# Reshaping a nanobody against a Mycena ubiquitin-related protein

A leucine closes a short helix on a ubiquitin-related protein from Mycena, with two glutamates just before it and acid-rich loops on either side. This patch is the target of a 112-residue nanobody.

Target sequence: MSAASGEDVKPDVSKIHITVEFNGIQTTFLTKKNKPLFKVLNTFCEKIGVDRKTVKFNFEGVNIRGEETTAEELGIEDGDVIDGQIFQEGGCCLVI

Starting nanobody: EVQLVESGGGLVQAGGSLRLSCVASGIIVENNRMAWYRQPPGNERDWVATIAGDRTNYADSVKGRFTVSRDNAKNTLYLQMNSLEPEDTATYYCWDFNNPIWGQGTLVTVSS

Structure prediction before any mutation:
């Protein structure tokens, strides 16, 4: 007979589920709200085989750029989605 | 040109209150995702609060004591700080996630 189980394990309230979406591909990450999002985004790109530099990630119209930007800073909540899009290849000829 | 100018800092006793202002030009505060950060002496810059539309979000260390708000007619962001503690001593900065540029900051010193 097994002992009573599972009662002392609670979800870490500092962790949230964030879904990253790109080109119809979605991956959900469990991460602490105070950890840099760039780690989640890099892991996503590695998993789907794209170069991190070719994708821009946005949350509600804000490009996520900083190495240290966290979900809590942006107000990302559990179950929210970060949208990835191809960085526009010929969109800007800033070098000219 | 985008400018963010913080003011309202000063010396205050523990348990006191202070309201910081951030006057913005070159952006429309109402339309942007705005935040307050602080840098304690000798430490890294820490996130304090974010406001976007009608949503606000706070660092756990200030939740219930600080309130971020804005006055759209004045294009100004505010941070109301209540029940101040010595640990709140820092230079406070406003931040615009849509146009990432730092202001000069305003120093808040909380004495015990």
């Amino acid at each position: 007979m097994s002992a009573a189980s599972g009662e002392d394990v609670k979800p870490d309230v500092s962790k949230i589920h964030i879904t990253v979406e790109f080109n119809g591909i979605q991956t959900t990450f469990l991460t602490k709200k105070n950890k840099p999002l760039f780690k989640v985004l890099n892991t996503f790109c590695e998993k789907i085989g794209v170069d991190r530099k070719t994708v821009k990630f946005n949350f509600e119209g804000v490009n996520i750029r900083g190495e240290e930007t966290t979900a809590e800073e942006l107000g990302i909540e559990d179950g929210d989605v970060i949208d990835g899009q191809i960085f526009q290849e010929g969109g800007c000829c800033l070098v000219i | 040109e985008v400018q963010l100018v913080e003011s309202g800092g000063g010396l205050v006793q523990a348990g006191g209150s202070l309201r910081l202002s951030c006057v913005a030009s070159g952006i429309i505060v109402e339309n942007n995702r705005m935040a307050w950060y602080r840098q304690p002496p000798g430490n890294e810059r820490d996130w304090v609060a974010t406001i976007a539309g009608d949503r606000t979000n706070y660092a756990d260390s200030v939740k219930g004591r600080f309130t971020v708000s804005r006055d759209n007619a004045k294009n100004t962001l505010y941070l109301q700080m209540n029940s101040l503690e010595p640990e709140d001593t820092a230079t406070y900065y406003c931040w615009d996630f849509n146009n990432p540029i730092w202001g000069q900051g305003t120093l808040v010193t909380v004495s015990s």

All structures and outcomes here are computed, and real binding may differ. Residues are numbered sequentially along each chain, not by an antibody scheme.

At the start, the binder's Y37, W47, T50, N57 and F97 gather around the target's helical E72, E73 and L74. The binder's R33 and R55 form salt bridges with the target's E60 and E77, respectively. Each mutant is made from the template, the best design so far, and compared with it.

## F97N and P100D

The F97N/P100D mutant's predicted affinity sinks far below the template's. In the binder's CDR3, F97 lies against the target's V62, E73 and L74, while P100 grazes its R65. The mutant has no reliable bound structure. Asparagine is probably a poor partner for valine and leucine, though the aspartate may share the blame.

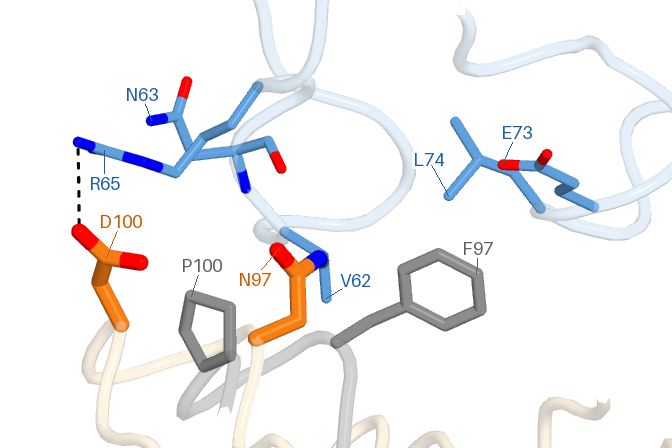
F97N and P100D near the target's V62, R65, E73 and L74, with old side chains gray, new ones orange and target residues blue. In every panel, a dashed line is a polar contact in that particular model; the description keeps to bonds found in a majority of the models.

## T50L and R55Q

Our model estimates that T50L with R55Q greatly diminishes binding. Both lie in CDR2, where T50 hydrogen-bonds to the backbone of the target's E73 and R55 pairs with its E77. Leucine lacks the hydroxyl and glutamine lacks the charge. Either loss could matter, and no dependable pose emerges to separate them.

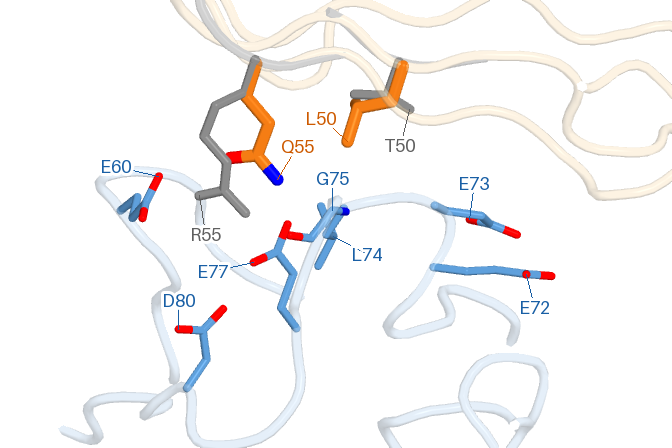
T50L and R55Q laid onto the earlier pose, near the target's E73 and E77.

## T50V and F97W

As for T50V with F97W, the binder ends up with better predicted binding. V50 gives up the hydrogen bond and rests against the target's L74. W97 keeps the phenylalanine's partners, extends to the target's T69 and hydrogen-bonds to the E73 backbone. Tryptophan offers both a broader ring and an NH donor, which plausibly suits this partly polar surface, but the mutations share the credit. Both enter the template.

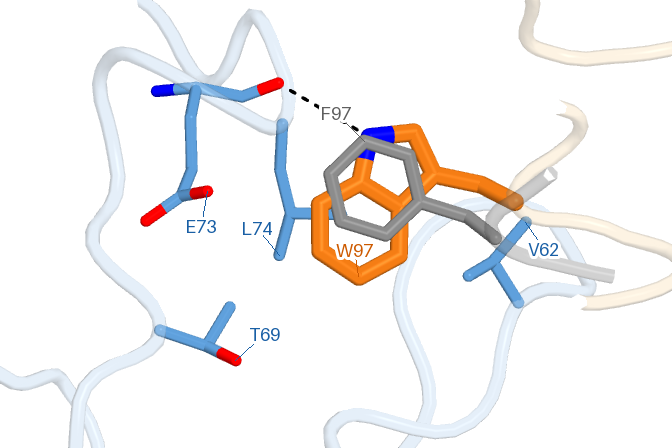
F97W beside the target's V62, T69, E73 and L74.

## R33K and N98D

Affinity probably falls far below the template's with R33K and N98D, and the complex cannot be placed with confidence. R33, in CDR1, lies along the target's F59, V62 and L74, pairs with E60 and hydrogen-bonds to the L74 backbone. Lysine keeps the charge but may not reproduce that geometry. N98D, at a position that only brushes the target's G61 and V62, adds negative charge facing an acidic site.

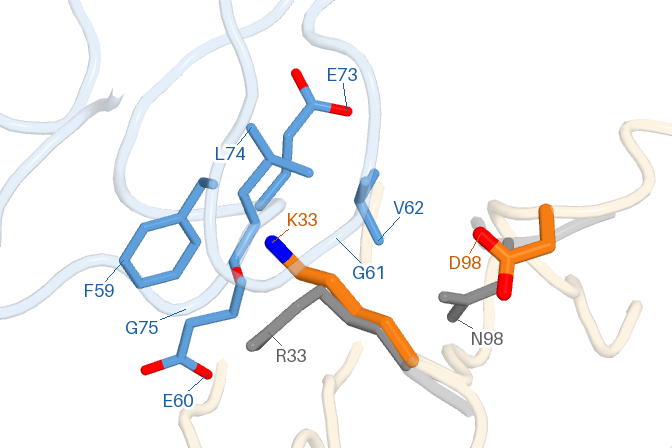
R33K and N98D laid onto the earlier pose, near the target's F59 through V62 and L74.

## N98W

By our model's estimate, N98W sharply weakens binding. The binder's N98 only skims the target's G61 and V62, yet tryptophan here leaves no credible pose. So light a contact does not explain the loss. The ring may crowd the target or disturb CDR3.

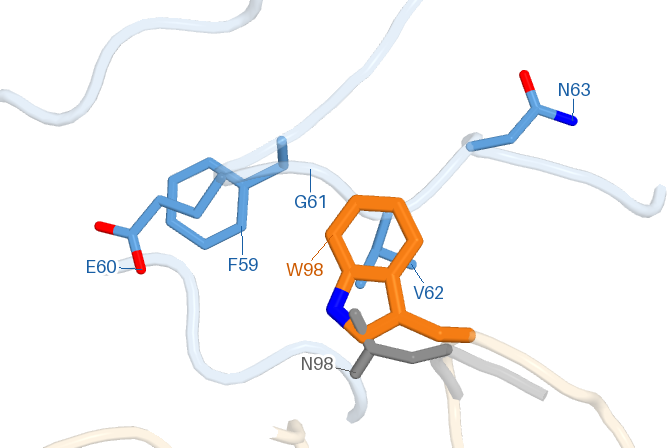
N98W laid onto the earlier pose, beside the target's F59 through N63.

## R55K and W97S

With R55K and W97S, the binder is expected to bind much worse. In this template, R55 bridges the target's E77 and D80, a span that lysine may struggle to cover. Serine removes the ring that covers the target's V62, T69, E73 and L74. The model finds no settled arrangement for the mutant.

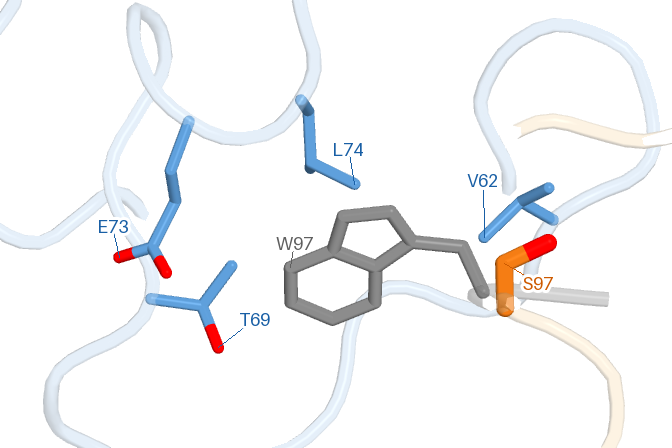
W97S laid onto the earlier pose, facing the target's V62, T69, E73 and L74.

## R55K and P100Q

The R55K/P100Q mutant's affinity probably drops well below the template's. Q100 leans on the target's R65 and hydrogen-bonds to its N63 backbone, and the binder's Y37 gains contact with the target's E73. K55, however, loses the salt bridges to the target's E77 and D80 and merely grazes E60. This suggests that positive charge alone cannot replace arginine's forked tip.

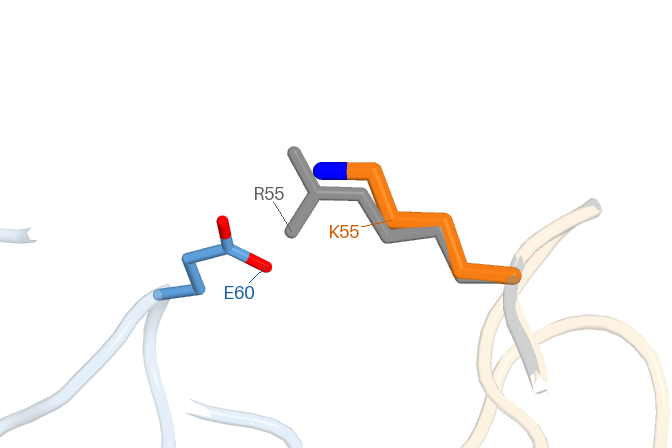
R55K near the target's E60, with the old binder laid onto the new pose.

## P100W

Our model estimates that P100W greatly boosts binding. Where proline scarcely meets the target's R65, tryptophan settles against it. An aromatic face is a natural partner for arginine, through both nonpolar contact and cation–π attraction, and this may account for the gain. The mutation joins the template.

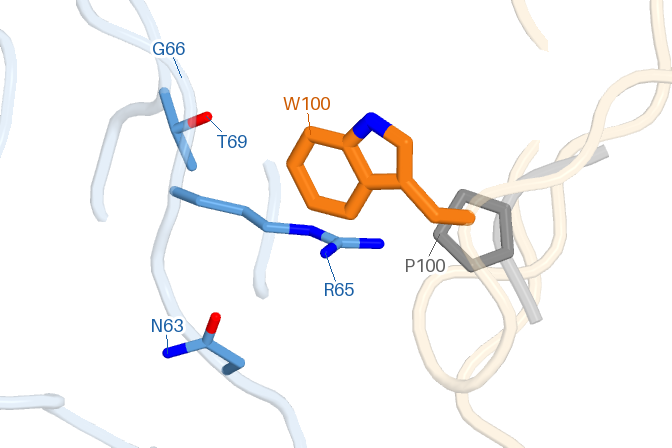
P100W beside the target's N63, R65, G66 and T69.

## W97F and W100P

Given W97F and W100P, the binder ends up far weaker in the prediction. These reversions remove the tryptophans lying against the target's helix and R65, and no trustworthy pose remains. The mutant differs from the start only by T50V, so that valine seems unable to support the interface by itself.

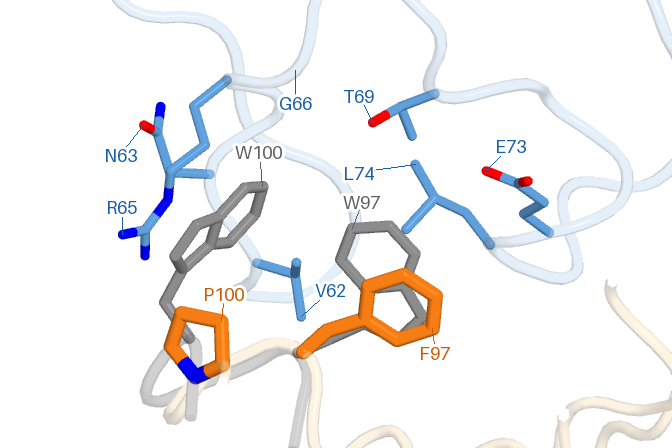
W97F and W100P near the target's V62, R65, T69, E73 and L74.

## W97F and W100G

The predicted affinity of W97F/W100G lies far below the template's. F97 still meets the target's V62, E73 and L74 but falls short of T69. Glycine has no side chain to offer the target's R65 and makes no lasting contact. A new salt bridge from the binder's R55 to the target's E60 does not appear to compensate.

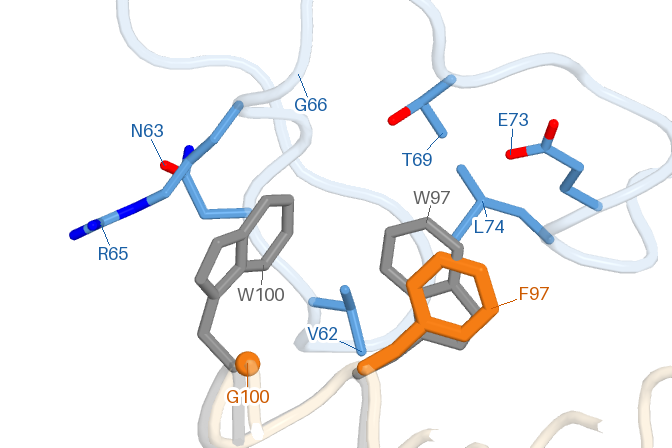
W97F and W100G near the target's V62, R65, T69, E73 and L74.

## W97F and W100N

The model puts binding much lower for W97F with W100N. F97 again loses the target's T69, and N100 only brushes R65. A small amide apparently cannot stand in for a broad ring, though the change at binder position 97 clouds the comparison.

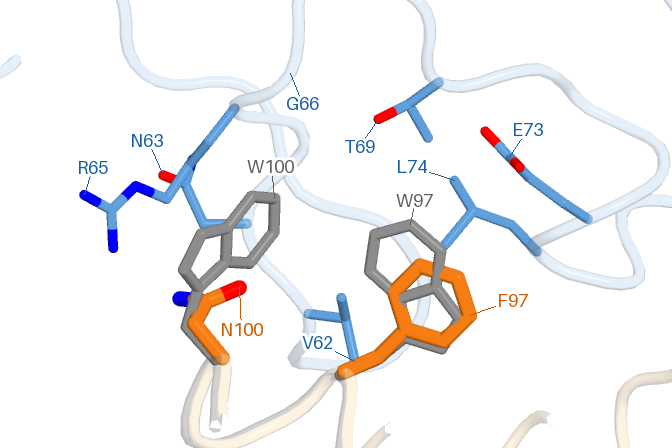
W97F and W100N near the target's V62, R65, T69, E73 and L74.

## R55I and N57S

As for R55I with N57S, computed binding is far worse, with no convincing pose. The template's R55 pairs with the target's E77 and D80 and hydrogen-bonds to its G75 backbone, none of which an isoleucine side chain can do. Serine may also be too short to keep N57's hydrogen bond to the target's E72 backbone.

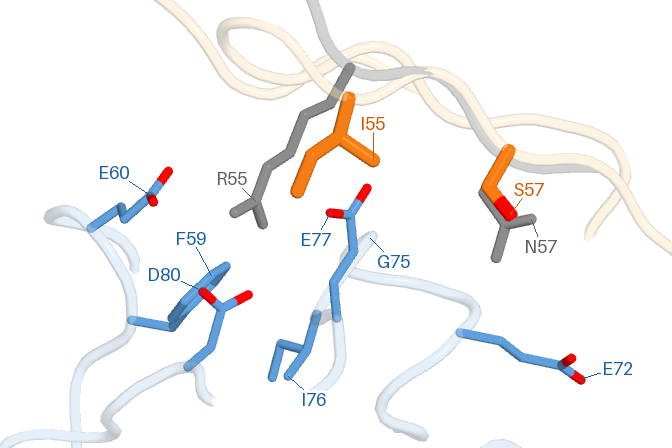
R55I and N57S laid onto the earlier pose, near the target's E72, G75, E77 and D80.

## R33I

The R33I mutant's affinity probably slips below the template's. Isoleucine keeps contact with the target's F59, V62 and L74 but loses the E60 salt bridge and the hydrogen bond to the L74 backbone. Arginine therefore seems to do two jobs, covering a nonpolar patch and supplying polar bonds at its edge.

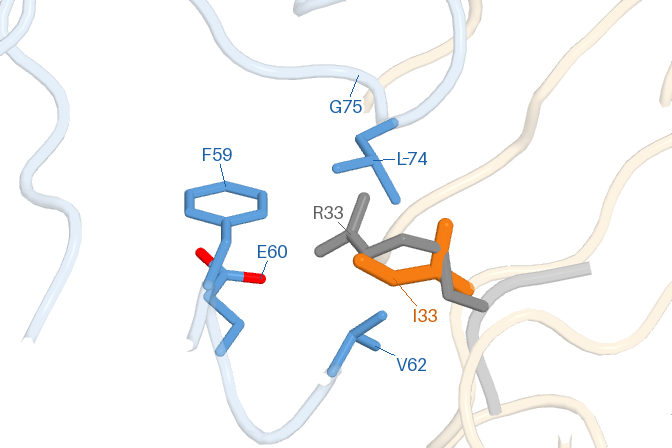
R33I beside the target's F59, E60, V62 and L74.

## V50T and T56I

Our model estimates that V50T with T56I improves binding. T50 regains its hydrogen bond to the target's E73 backbone, while CDR2 position 56 makes no persistent contact before or after. The binder's N57 trades its bond to the target's E72 backbone for one to E77 and rests on G75, and the binder's Y37 closes against E73. The gain could come from the hydroxyl or from an indirect effect of I56. Both mutations are carried forward.

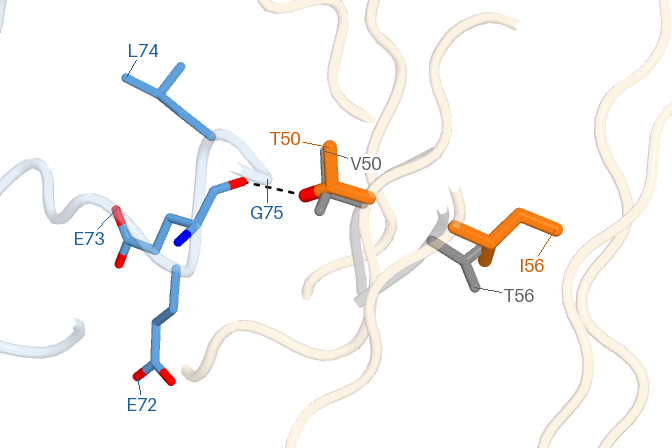
V50T and T56I near the target's E72 through G75.

## R33I and W100D

With R33I and W100D, the binder ends up much worse in the model, lacking a dependable pose. Isoleucine cannot make R33's polar bonds, and aspartate removes a ring that now covers the target's R65 and G66. R33I alone cost less on the previous template, which suggests that an opposite charge serves R65 less well than tryptophan does.

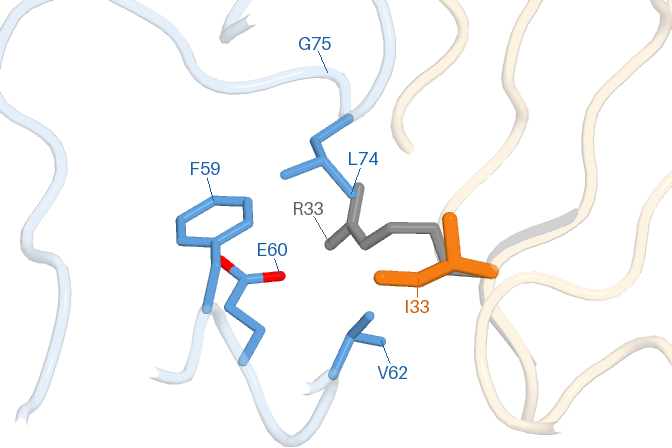
R33I laid onto the earlier pose, beside the target's F59, E60, V62 and L74.

## R55Y and N57Y

Affinity for the R55Y/N57Y mutant probably sinks far below the template's. Y57 keeps the contact with the target's G75 and the hydrogen bond to E77, and also lies against E77. Y55 makes no stable contact, so the lost salt bridges to the target's E77 and D80 are the likelier cause.

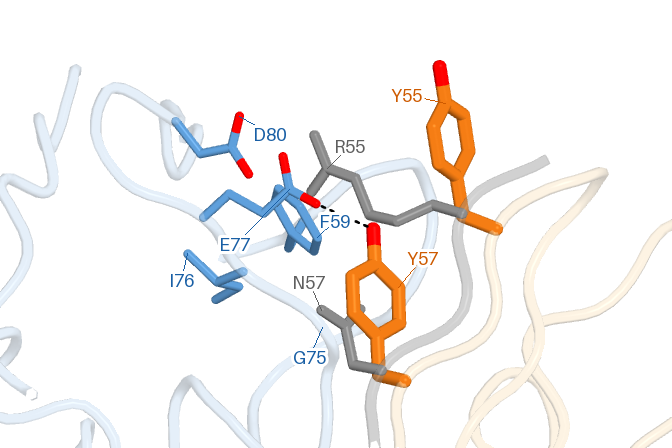
R55Y and N57Y near the target's G75, E77 and D80.

## N98R and W100T

The model predicts that N98R with W100T severely reduces binding, and it cannot position the mutant reliably. Threonine is probably too small to cover the target's R65 and G66. Arginine adds length and charge where the binder's N98 just skirts the target's G61 and V62, but its own effect is unknown.

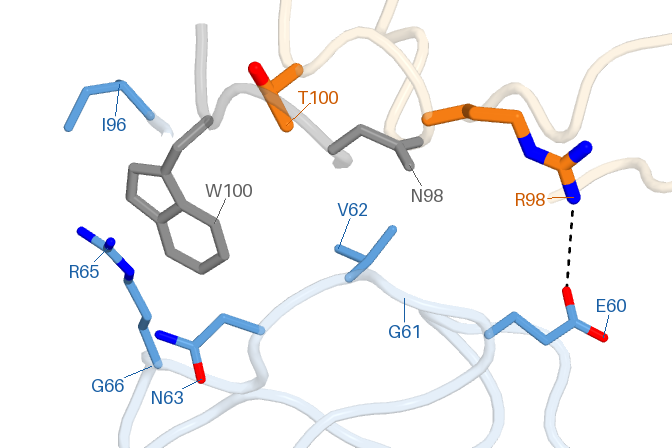
N98R and W100T near the target's G61, V62, R65 and G66.

## R55Y and W100N

As for R55Y with W100N, the binder is predicted to bind far worse, and its pose is uncertain. It gives up both the charge facing the target's E77 and D80 and the ring against R65 and G66. Each mutation has already accompanied a large predicted loss with a different partner.

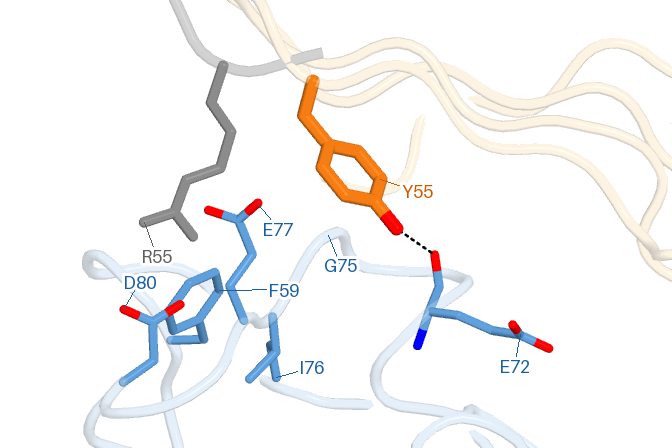
R55Y near the target's G75, E77 and D80.

## W97F and N99S

The W97F/N99S mutant's affinity probably falls below the template's. F97 retains the target's E73 and L74 but loses V62, T69 and the hydrogen bond to the E73 backbone. In the same loop, S99 loses asparagine's faint contact with the target's R65. The smaller ring is the more plausible cause, although it is not tested alone.

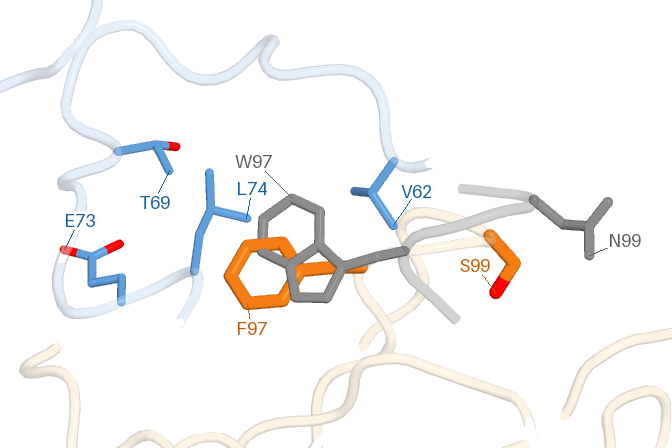
W97F and N99S near the target's V62, T69, E73 and L74.

## What this target wants

The best design is the template reached with V50T and T56I. It differs from the start by T56I, F97W and P100W, has a confidently modelled interface and is predicted to bind far better.

Final nanobody: EVQLVESGGGLVQAGGSLRLSCVASGIIVENNRMAWYRQPPGNERDWVATIAGDRINYADSVKGRFTVSRDNAKNTLYLQMNSLEPEDTATYYCWDWNNWIWGQGTLVTVSS

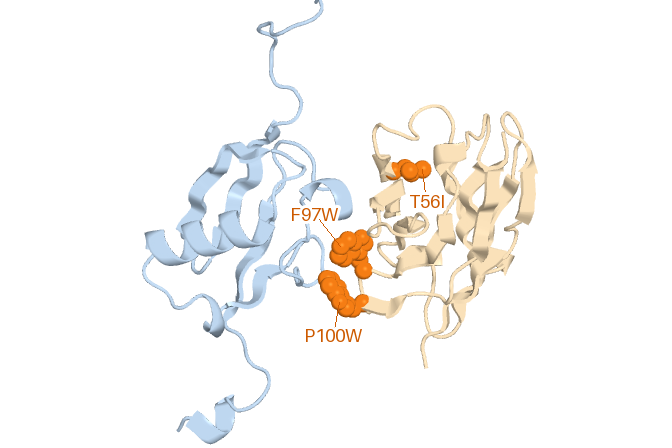
The final complex, with the target pale blue, the binder pale orange and side chains that differ from the start as orange spheres.

The predictions favor broad aromatic side chains in CDR3. The binder's W100, lying against the target's R65 and G66, is the one gain isolated by a single mutation. Its W97 covers the target's V62, T69, E73 and L74 and bonds to the backbone, though the evidence comes from paired mutations.

They also favor arginine at binder position 33, spanning the target's F59, V62, L74 and E60, and at position 55, facing E77 and D80. The binder's T50 and N57 add hydrogen bonds to the target's E73 backbone and E77. I56 has no clear direct role, and the framework's Y37 and W47 flank the helix but are untested.

The predictions argue against replacing either arginine, even with lysine, against shrinking either CDR3 tryptophan, and against placing a bulky ring at binder position 98.